The target is an OmpA-like domain-containing protein from Leptospira.

Target sequence: MVESVVYFQAGESKLEHQQILKLKEWMSPFLNQNLDSVLLVGSADRSGNLAKNRKLVKERIQNIRQVLLSLGIDSQVLQSESLEPIFGRTAEERKLFRSVGIKLSISE

Starting antibody Fv, with heavy (HC) and light (LC) chains each numbered sequentially: VH: QVQLVQSGAEVKKPGASVKVSCKASGYRFGVYPLNWVRQAPGQGLEWMGLINPFFGYINYAQKLQGRVTMTTDTSTSTAYMELRSLRSDDTAVYYCARSGDGSSFAYWGQGTLVTVSS VL: DIQMTQSPSSLSASVGDRVTITCKASQNINSYLGWYQQKPGKAPKRLIYSADTLQSGVPSRFSGSGSGTEFTLTISNLQPEDFATYYCQQSDDYPFTFGQGTKLEIK

Folding the sequences together gives this model.
């Protein structure tokens, strides 16, 4: 299982240019392999309005998805899960939860 | 169809340990938090803790801290709860329950009776 | 810990009645409140989540309301299968605590 995580600031769903470049660089060695699936798991902390946080989760997933599509990944292997916004007691936990996890399944 | 299937009833002596299993199906195990809840005979529900295998995050109820261990095995889609140094007041039905929308528990296992008697 | 207090502890009612169960939180839990029904020998079943959202497959005679610290579960047109114990539960902060339960019995 090959994994990476993209982190976001509170209230933000857009990717900065440097994050896009790092994601493309990380993904590059897998583009010529037999990708069975690419799973995106989106999350947010519970800061602020619940409906807004649920929307952030979906937007974060969509923004990562668009980068992967731009690399030529087949939309049929892209899958996603949206987590309910997660309570974090500490700043470290809240940062952890403001993320999209990326999990690759590769066949031999 | 999300299913949580727990291991069978157990009878234990005080001071022993018990490990209850919860096998999940019908969803991507390892993405959603799994909670453990117990209910003593004729009593209400008591949250014991959760494990979030996606973040590697665990939160135990403080009352049980030091006596409980929650683990997962993603390869078998199974969660485990181990309770050590059992006492008679640990006699209860133990449930696993998966979080859903609102972080309340949308799916429950069938329960595992653990009886602690001398 | 957030303390959840249900009232009444028990309640007798007849088929067709309208009943209300209340739940108070010791601090603001926004709308992170669930309601569960439990019958003897069975696992709890979620009826309501996020304070007022009906779980798929639960009859519309069940409804939830409230936010902050006070919440209600209302059962209209009570049916024989509704005689059970009801629990509220907050999912705002750890530990996720339950109310003590309300036993609804046939009159």
């Amino acid at each position: 299982m090959v994994e990476s995580v993209v982190y976001f600031q509170a209230g933000e769903s857009k990717l900065e240019h440097q994050q896009i470049l790092k994601l493309k660089e990380w993904m590059s060695p897998f583009l010529n392999q037999n990708l069975d699936s690419v799973l995106l798991v989106g999350s947010a902390d519970r800061s602020g309005n619940l409906a807004k946080n649920r929307k952030l989760v979906k937007e974060r997933i969509q923004n990562i998805r668009q980068v992967l599509l731009s690399l030529g990944i087949d939309s049929q292997v892209l899958q996603s899960e949206s987590l309910e916004p997660i309570f974090g007691r500490t700043a470290e936990e809240r940062k952890l939860f403001r993320s999209v996890g990326i999990k690759l399944s590769i066949s031999e | 169809q999300v299913q949580l299937v727990q291991s069978g009833a157990e009878v234990k002596k005080p001071g022993a340990s018990v490990k209850v299993s919860c096998k999940a199906s019908g969803y991507r195990f390892g993405v959603y938090p799994l909670n453990w809840v117990r209910q003593a005979p004729g009593q209400g529900l008591e949250w014991m803790g959760l494990i979030n295998p996606f973040f590697g995050y665990i939160n135990y109820a403080q009352k049980l801290q030091g006596r409980v261990t929650m683990t997962t095995d993603t390869s078998t889609s199974t969660a485990y709860m181990e309770l050590r140094s059992l006492r008679s007041d640990d006699t209860a039905v133990y449930y696993c329950a998966r979080s859903g929308d609102g972080s309340s528990f949308a799916y429950w296992g069938q329960g595992t009776l653990v009886t602690v008697s001398s | 810990d957030i303390q959840m207090t249900q009232s009444p502890s028990s309640l007798s009612a007849s088929v067709g009645d309208r009943v209300t169960i209340t739940c108070k939180a010791s601090q603001n839990i926004n709308s992170y409140l669930g309601w569960y029904q439990q019958k003897p020998g069975k696992a709890p079943k979620r009826l309501i989540y996020s304070a007022d959202t009906l779980q798929s497959g639960v009859p519309s005679r069940f409804s939830g309301s409230g936010s902050g610290t006070e919440f209600t579960l209302t059962i209209s047109n009570l049916q024989p299968e509704d005689f059970a114990t009801y629990y509220c539960q907050q999912s705002d902060d750890y530990p996720f605590t339950f109310g003590q339960g309300t036993k609804l019995e046939i009159k």

All structures and effects described here come from computation rather than experiment.

## Variant 1

HC R28N, HC G102Q and LC D92N are introduced together. HC Arg28 lies against target Leu39, hydrogen-bonds to Gln79 and forms a salt bridge with Glu81. The backbones of HC Gly102 and LC Asp92 bond to target Glu84 and Arg46, respectively.

The modelled interface deteriorates sharply, and the starting design remains the parent sequence. No reliable complex emerges, so the responsible replacement cannot be identified.

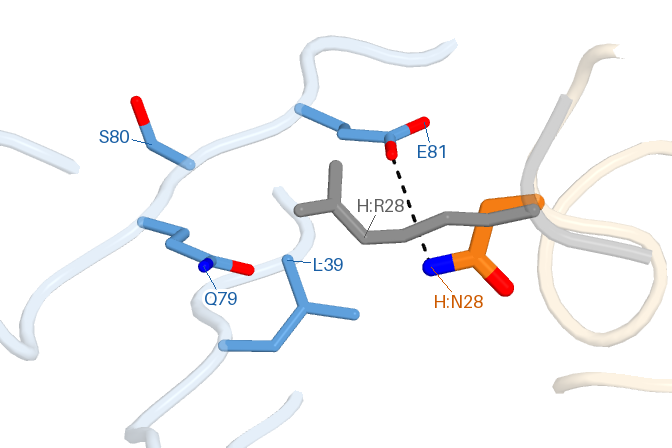
HC R28N near target Leu39, Gln79 and Glu81, with the old side chain gray, the new one orange and target residues blue. Only one of the repeated predictions is pictured each time, with dashes for its possible hydrogen bonds; a bond that most other predictions lack is treated as absent in the text.

## Variant 2

This variant combines HC F54W, LC Y32F and LC D92G. HC Phe54 contacts target Val41 and Lys103, LC Tyr32 rests on target Arg46 and Leu50, and LC Asp92 bonds to that arginine through its backbone.

Computed binding goes up, making this the parent sequence. HC Trp54 covers target Val41 and Gly101, LC Phe32 keeps the tyrosine's partners, and LC Gly92 only grazes target Arg46 and Phe87. The larger indole may suit the strand surface, where glycine leaves room.

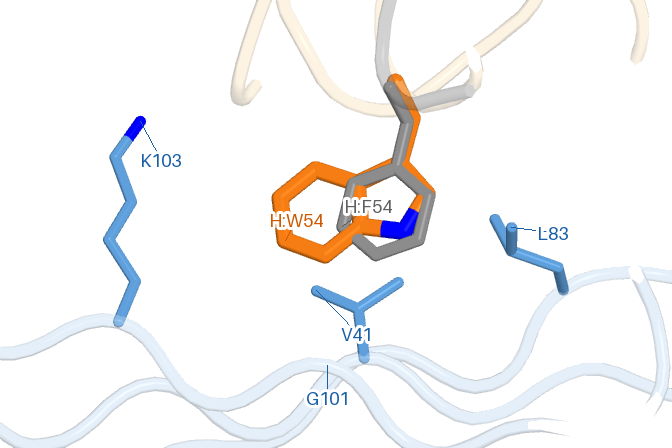
HC F54W beside target Val41, Gly101 and Lys103.

## Variant 3

HC R28N returns with HC P53H and LC G92N. HC Arg28 engages target Leu39, Gln79 and Glu81, HC Pro53 has no stable partner, and LC Gly92 is peripheral.

The combination is predicted to weaken binding and is discarded. HC Asn28 still reaches target Leu39 and Glu81, but loses the salt bridge and the Gln79 bond, a plausible cost. HC His53 finds no partner. LC Asn92 makes a backbone bond to target Arg46, while LC Tyr94 stops packing against target Phe87.

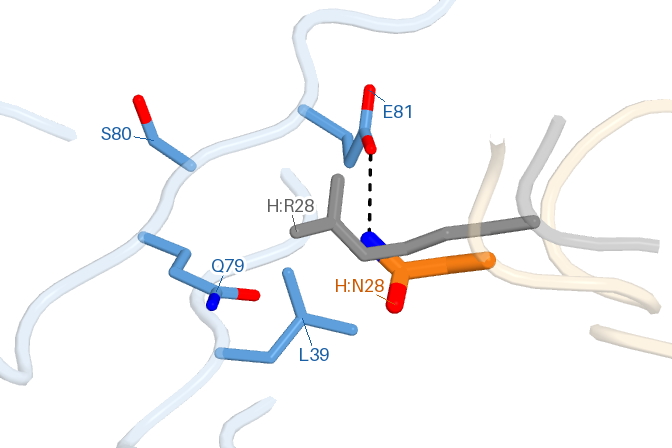
HC R28N with target Leu39, Gln79 and Glu81.

## Variant 4

HC W54F alone reverts the tryptophan that covers target Val41 and Gly101.

The predicted effect is negative, so tryptophan stays. HC Phe54 touches both residues and target Lys103, and nearby rings gain contacts. The contacts therefore do not explain the loss, but the comparison supports the larger ring.

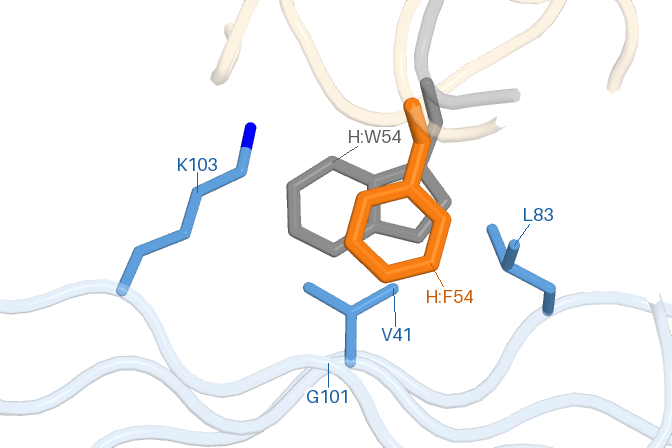
HC W54F with target Val41, Gly101 and Lys103.

## Variant 5

HC Y57F removes the hydroxyl from a ring resting on target Glu93.

The replacement is predicted to be tolerated, without displacing the parent sequence. HC Phe57 only brushes the glutamate, suggesting that the hydroxyl contributes little.

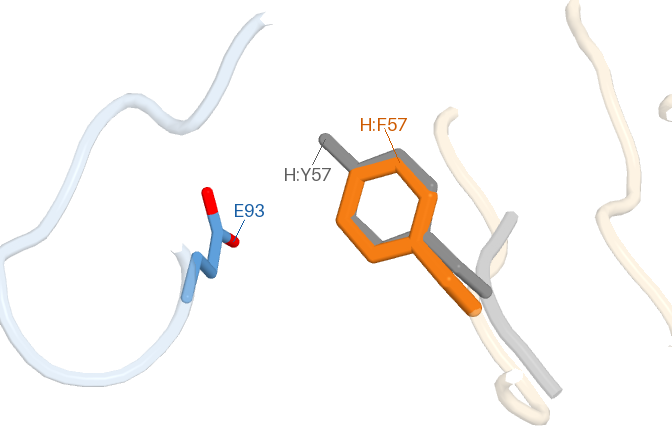
HC Y57F next to target Glu93.

## Variant 6

HC Y57F is now joined by HC P53Q and HC D101E. HC Tyr57 contacts target Glu93, HC Pro53 makes no lasting contact, and HC Asp101 sits near the like-charged target Glu84.

The modelled interface improves, and all three replacements enter the parent sequence. HC Phe57 meets target Glu93 and Phe97, HC Gln53 remains unengaged, and HC Glu101 lies against target Glu84, its extra length perhaps easing repulsion. LC Tyr94 gains a bond to the target Phe87 backbone. No single replacement can be credited.

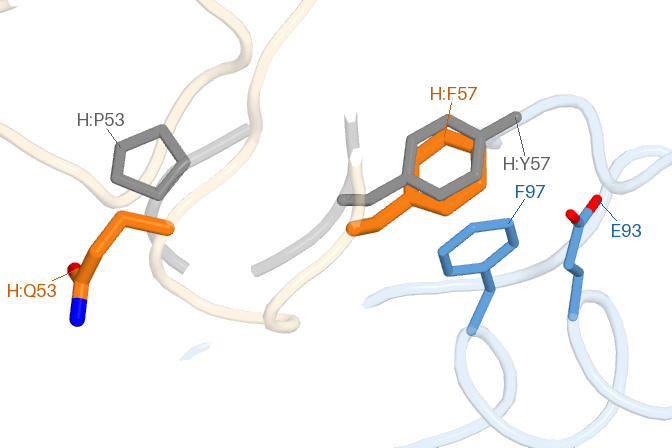
HC Y57F and HC P53Q, with target Glu93 and Phe97.

## Variant 7

LC D93M replaces an aspartate that touches target Phe87 and forms a salt bridge with Arg89.

Computed binding goes down, and the aspartate is retained. Methionine keeps only the Phe87 contact, and neighbouring LC Tyr94 loses its hydrogen bonds to target Phe87 and Arg89. The long side chain may disturb how these loops meet.

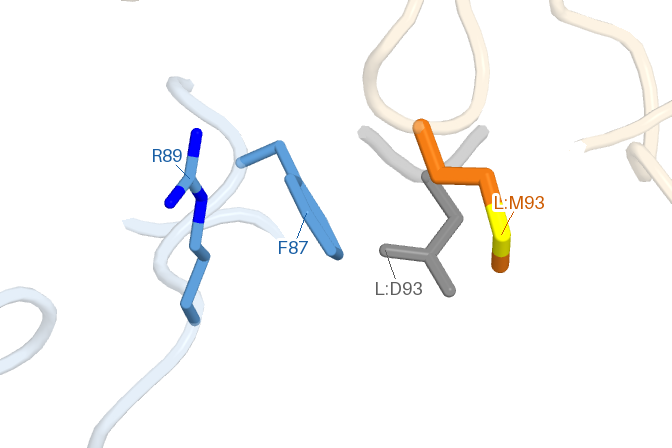
LC D93M beside target Phe87 and Arg89.

## Variant 8

The replacements are HC F55Y, LC D93E and LC Y94M. HC Phe55 sits among target Leu83, Ile86, Leu96 and Phe97, while LC Asp93 and Tyr94 both engage target Phe87 and Arg89.

This set is predicted to be severely damaging and is dropped. The complex cannot be modelled with confidence, possibly because the hydrophobic patch and the loop contacts are perturbed together.

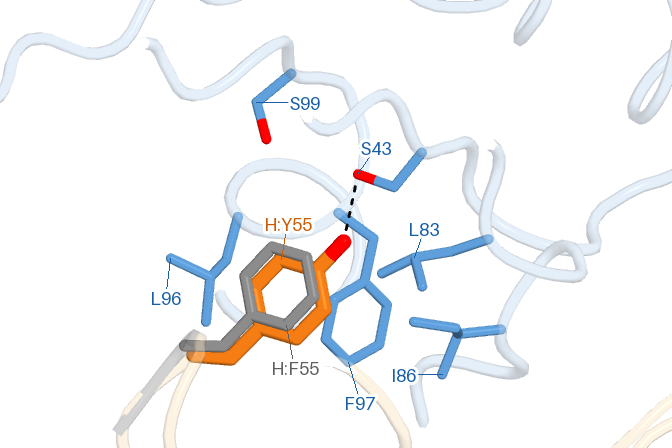
HC F55Y among target Leu83, Ile86, Leu96 and Phe97.

## Variant 9

HC F55Y is combined with LC S91Y and LC Y94F. HC Phe55 occupies the hydrophobic patch, the LC Ser91 backbone bonds to target Arg46, and LC Tyr94 bonds to target Phe87 and Arg89.

The predicted effect is strongly negative, leaving the parent sequence unchanged. HC Tyr55 keeps its packing and bonds to target Ser43, and LC Tyr91 preserves the backbone bond. However, LC Phe94 loses the Phe87 hydrogen bond, HC Ser103 releases target Arg46, and HC Glu101 leaves target Glu84. Crowding at LC position 91 or a partly buried hydroxyl at HC position 55 could contribute.

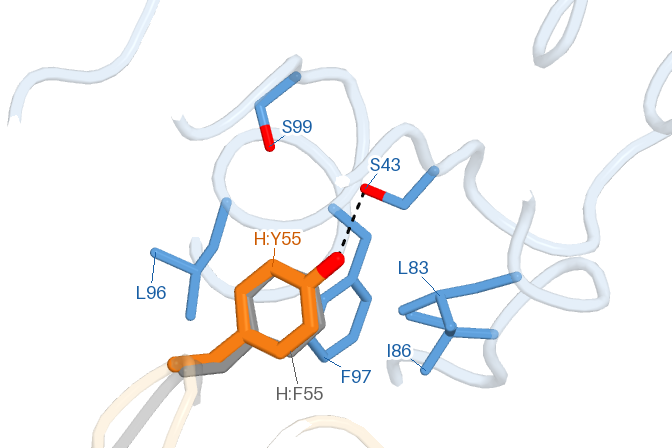
HC F55Y with target Ser43 and the patch around Ile86 and Phe97.

## Variant 10

HC R28S, F55D and S103R alter the salt bridge to target Glu81, the ring in the hydrophobic patch and a hydrogen bond to target Arg46, respectively.

Computed binding falls steeply, and none is kept. No dependable binding mode is found. Placing a carboxylate among nonpolar residues and an arginine near another arginine is probably unfavourable.

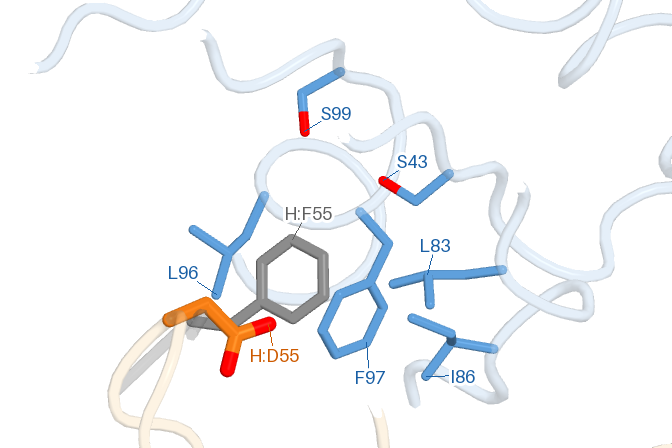
HC F55D, superimposed on the parent pose, with target Leu83, Ile86, Leu96 and Phe97.

## Variant 11

HC N52I changes an asparagine with no consistent target contact.

It is predicted to strengthen binding and joins the parent sequence. The isoleucine packs against target Ile86, probably extending the nonpolar contact around HC Phe55.

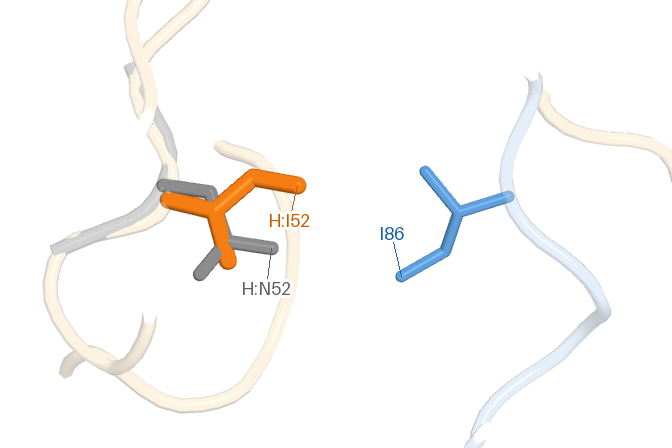
HC N52I next to target Ile86.

## Variant 12

LC D93E lengthens the acidic residue that meets target Phe87 and Arg89.

Computed binding is essentially unchanged, and the parent sequence stands. Glutamate retains Phe87 but not the salt bridge; a new backbone bond from LC Gly92 to target Arg46 may compensate.

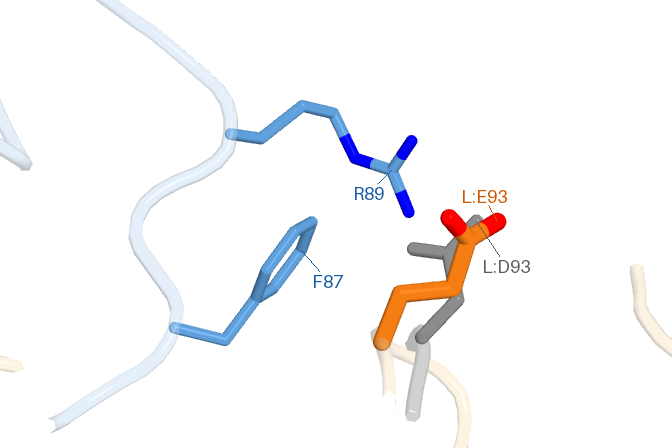
LC D93E with target Phe87 and Arg89.

## Variant 13

LC G92S adds a side chain where glycine skims target Arg46 and Phe87.

The predicted effect is neutral, so glycine remains. Serine makes equally marginal contact, which likely explains the result.

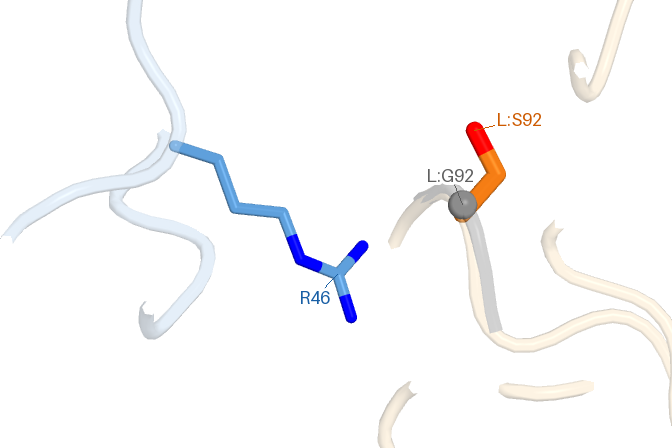
LC G92S near target Arg46.

## Variant 14

LC D93V puts a branched nonpolar residue in place of the aspartate contacting target Phe87 and Arg89.

Valine is predicted to be tolerated but is not adopted. It keeps the Phe87 contact, while LC Gly92 gains a backbone bond to target Arg46 and LC Tyr94 packs against target Arg89. The salt bridge thus appears dispensable when neighbouring contacts hold.

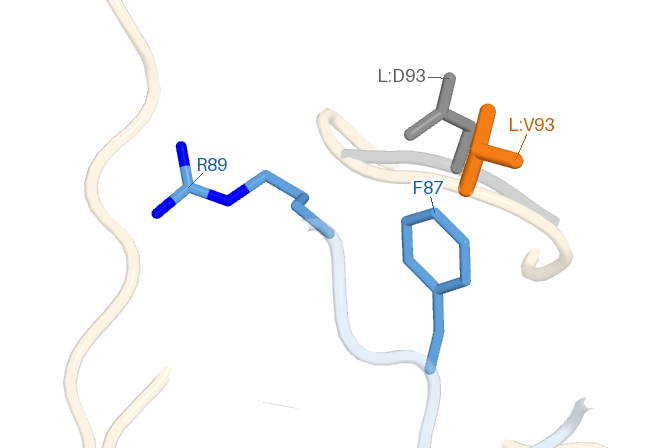
LC D93V with target Phe87 and Arg89.

## Variant 15

HC F55G removes the ring from the hydrophobic patch, while LC D93I and Y94I replace the residues engaging target Phe87 and Arg89.

The modelled interface deteriorates greatly, and the variant is rejected. No credible pose results, plausibly because both aromatic anchors are gone.

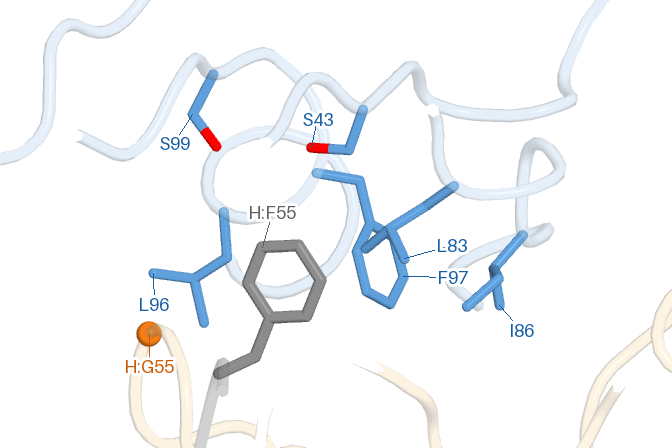
HC F55G with target Leu83, Ile86, Leu96 and Phe97.

## The resulting design and the target's preferences

Variant 11 is the best design, with a confidently modelled interface and much stronger predicted binding than the start. It carries HC N52I, P53Q, F54W, Y57F and D101E, with LC Y32F and D92G.

Final sequence: VH: QVQLVQSGAEVKKPGASVKVSCKASGYRFGVYPLNWVRQAPGQGLEWMGLIIQWFGFINYAQKLQGRVTMTTDTSTSTAYMELRSLRSDDTAVYYCARSGEGSSFAYWGQGTLVTVSS VL: DIQMTQSPSSLSASVGDRVTITCKASQNINSFLGWYQQKPGKAPKRLIYSADTLQSGVPSRFSGSGSGTEFTLTISNLQPEDFATYYCQQSGDYPFTFGQGTKLEIK

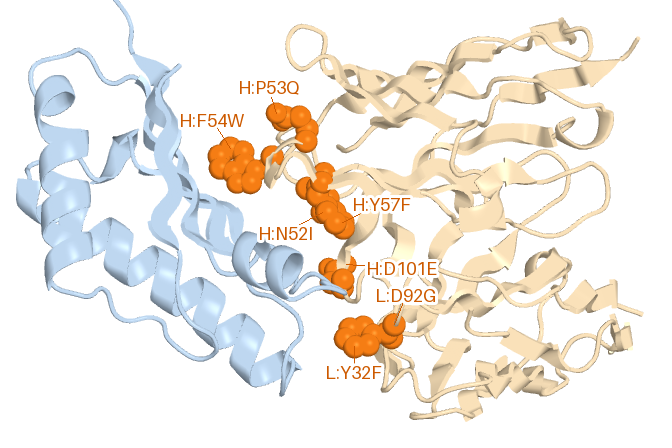
The final complex, with the target pale blue, the binder pale orange and the replaced side chains as orange spheres.

The predictions favor a hydrophobic second HC binding loop: isoleucine at 52 against target Ile86, tryptophan at 54 over target Val41 and Gly101, and phenylalanine at 55 among target Leu83, Ile86, Leu96 and Phe97. Either phenylalanine or tyrosine serves at HC 57.

They also favor keeping HC Arg28 opposite target Glu81, small serines at HC 103 and LC 91 beside target Arg46, and LC Tyr94 against target Phe87 and Arg89. These preferences, like that for HC Phe55, rest on combined replacements and are less certain individually. LC 92 accepts glycine or serine, and LC 93 accepts aspartate, glutamate or valine. The changes to avoid are methionine at LC 93, a smaller ring at HC 54, and combinations that disturb HC Phe55 together with other interface residues.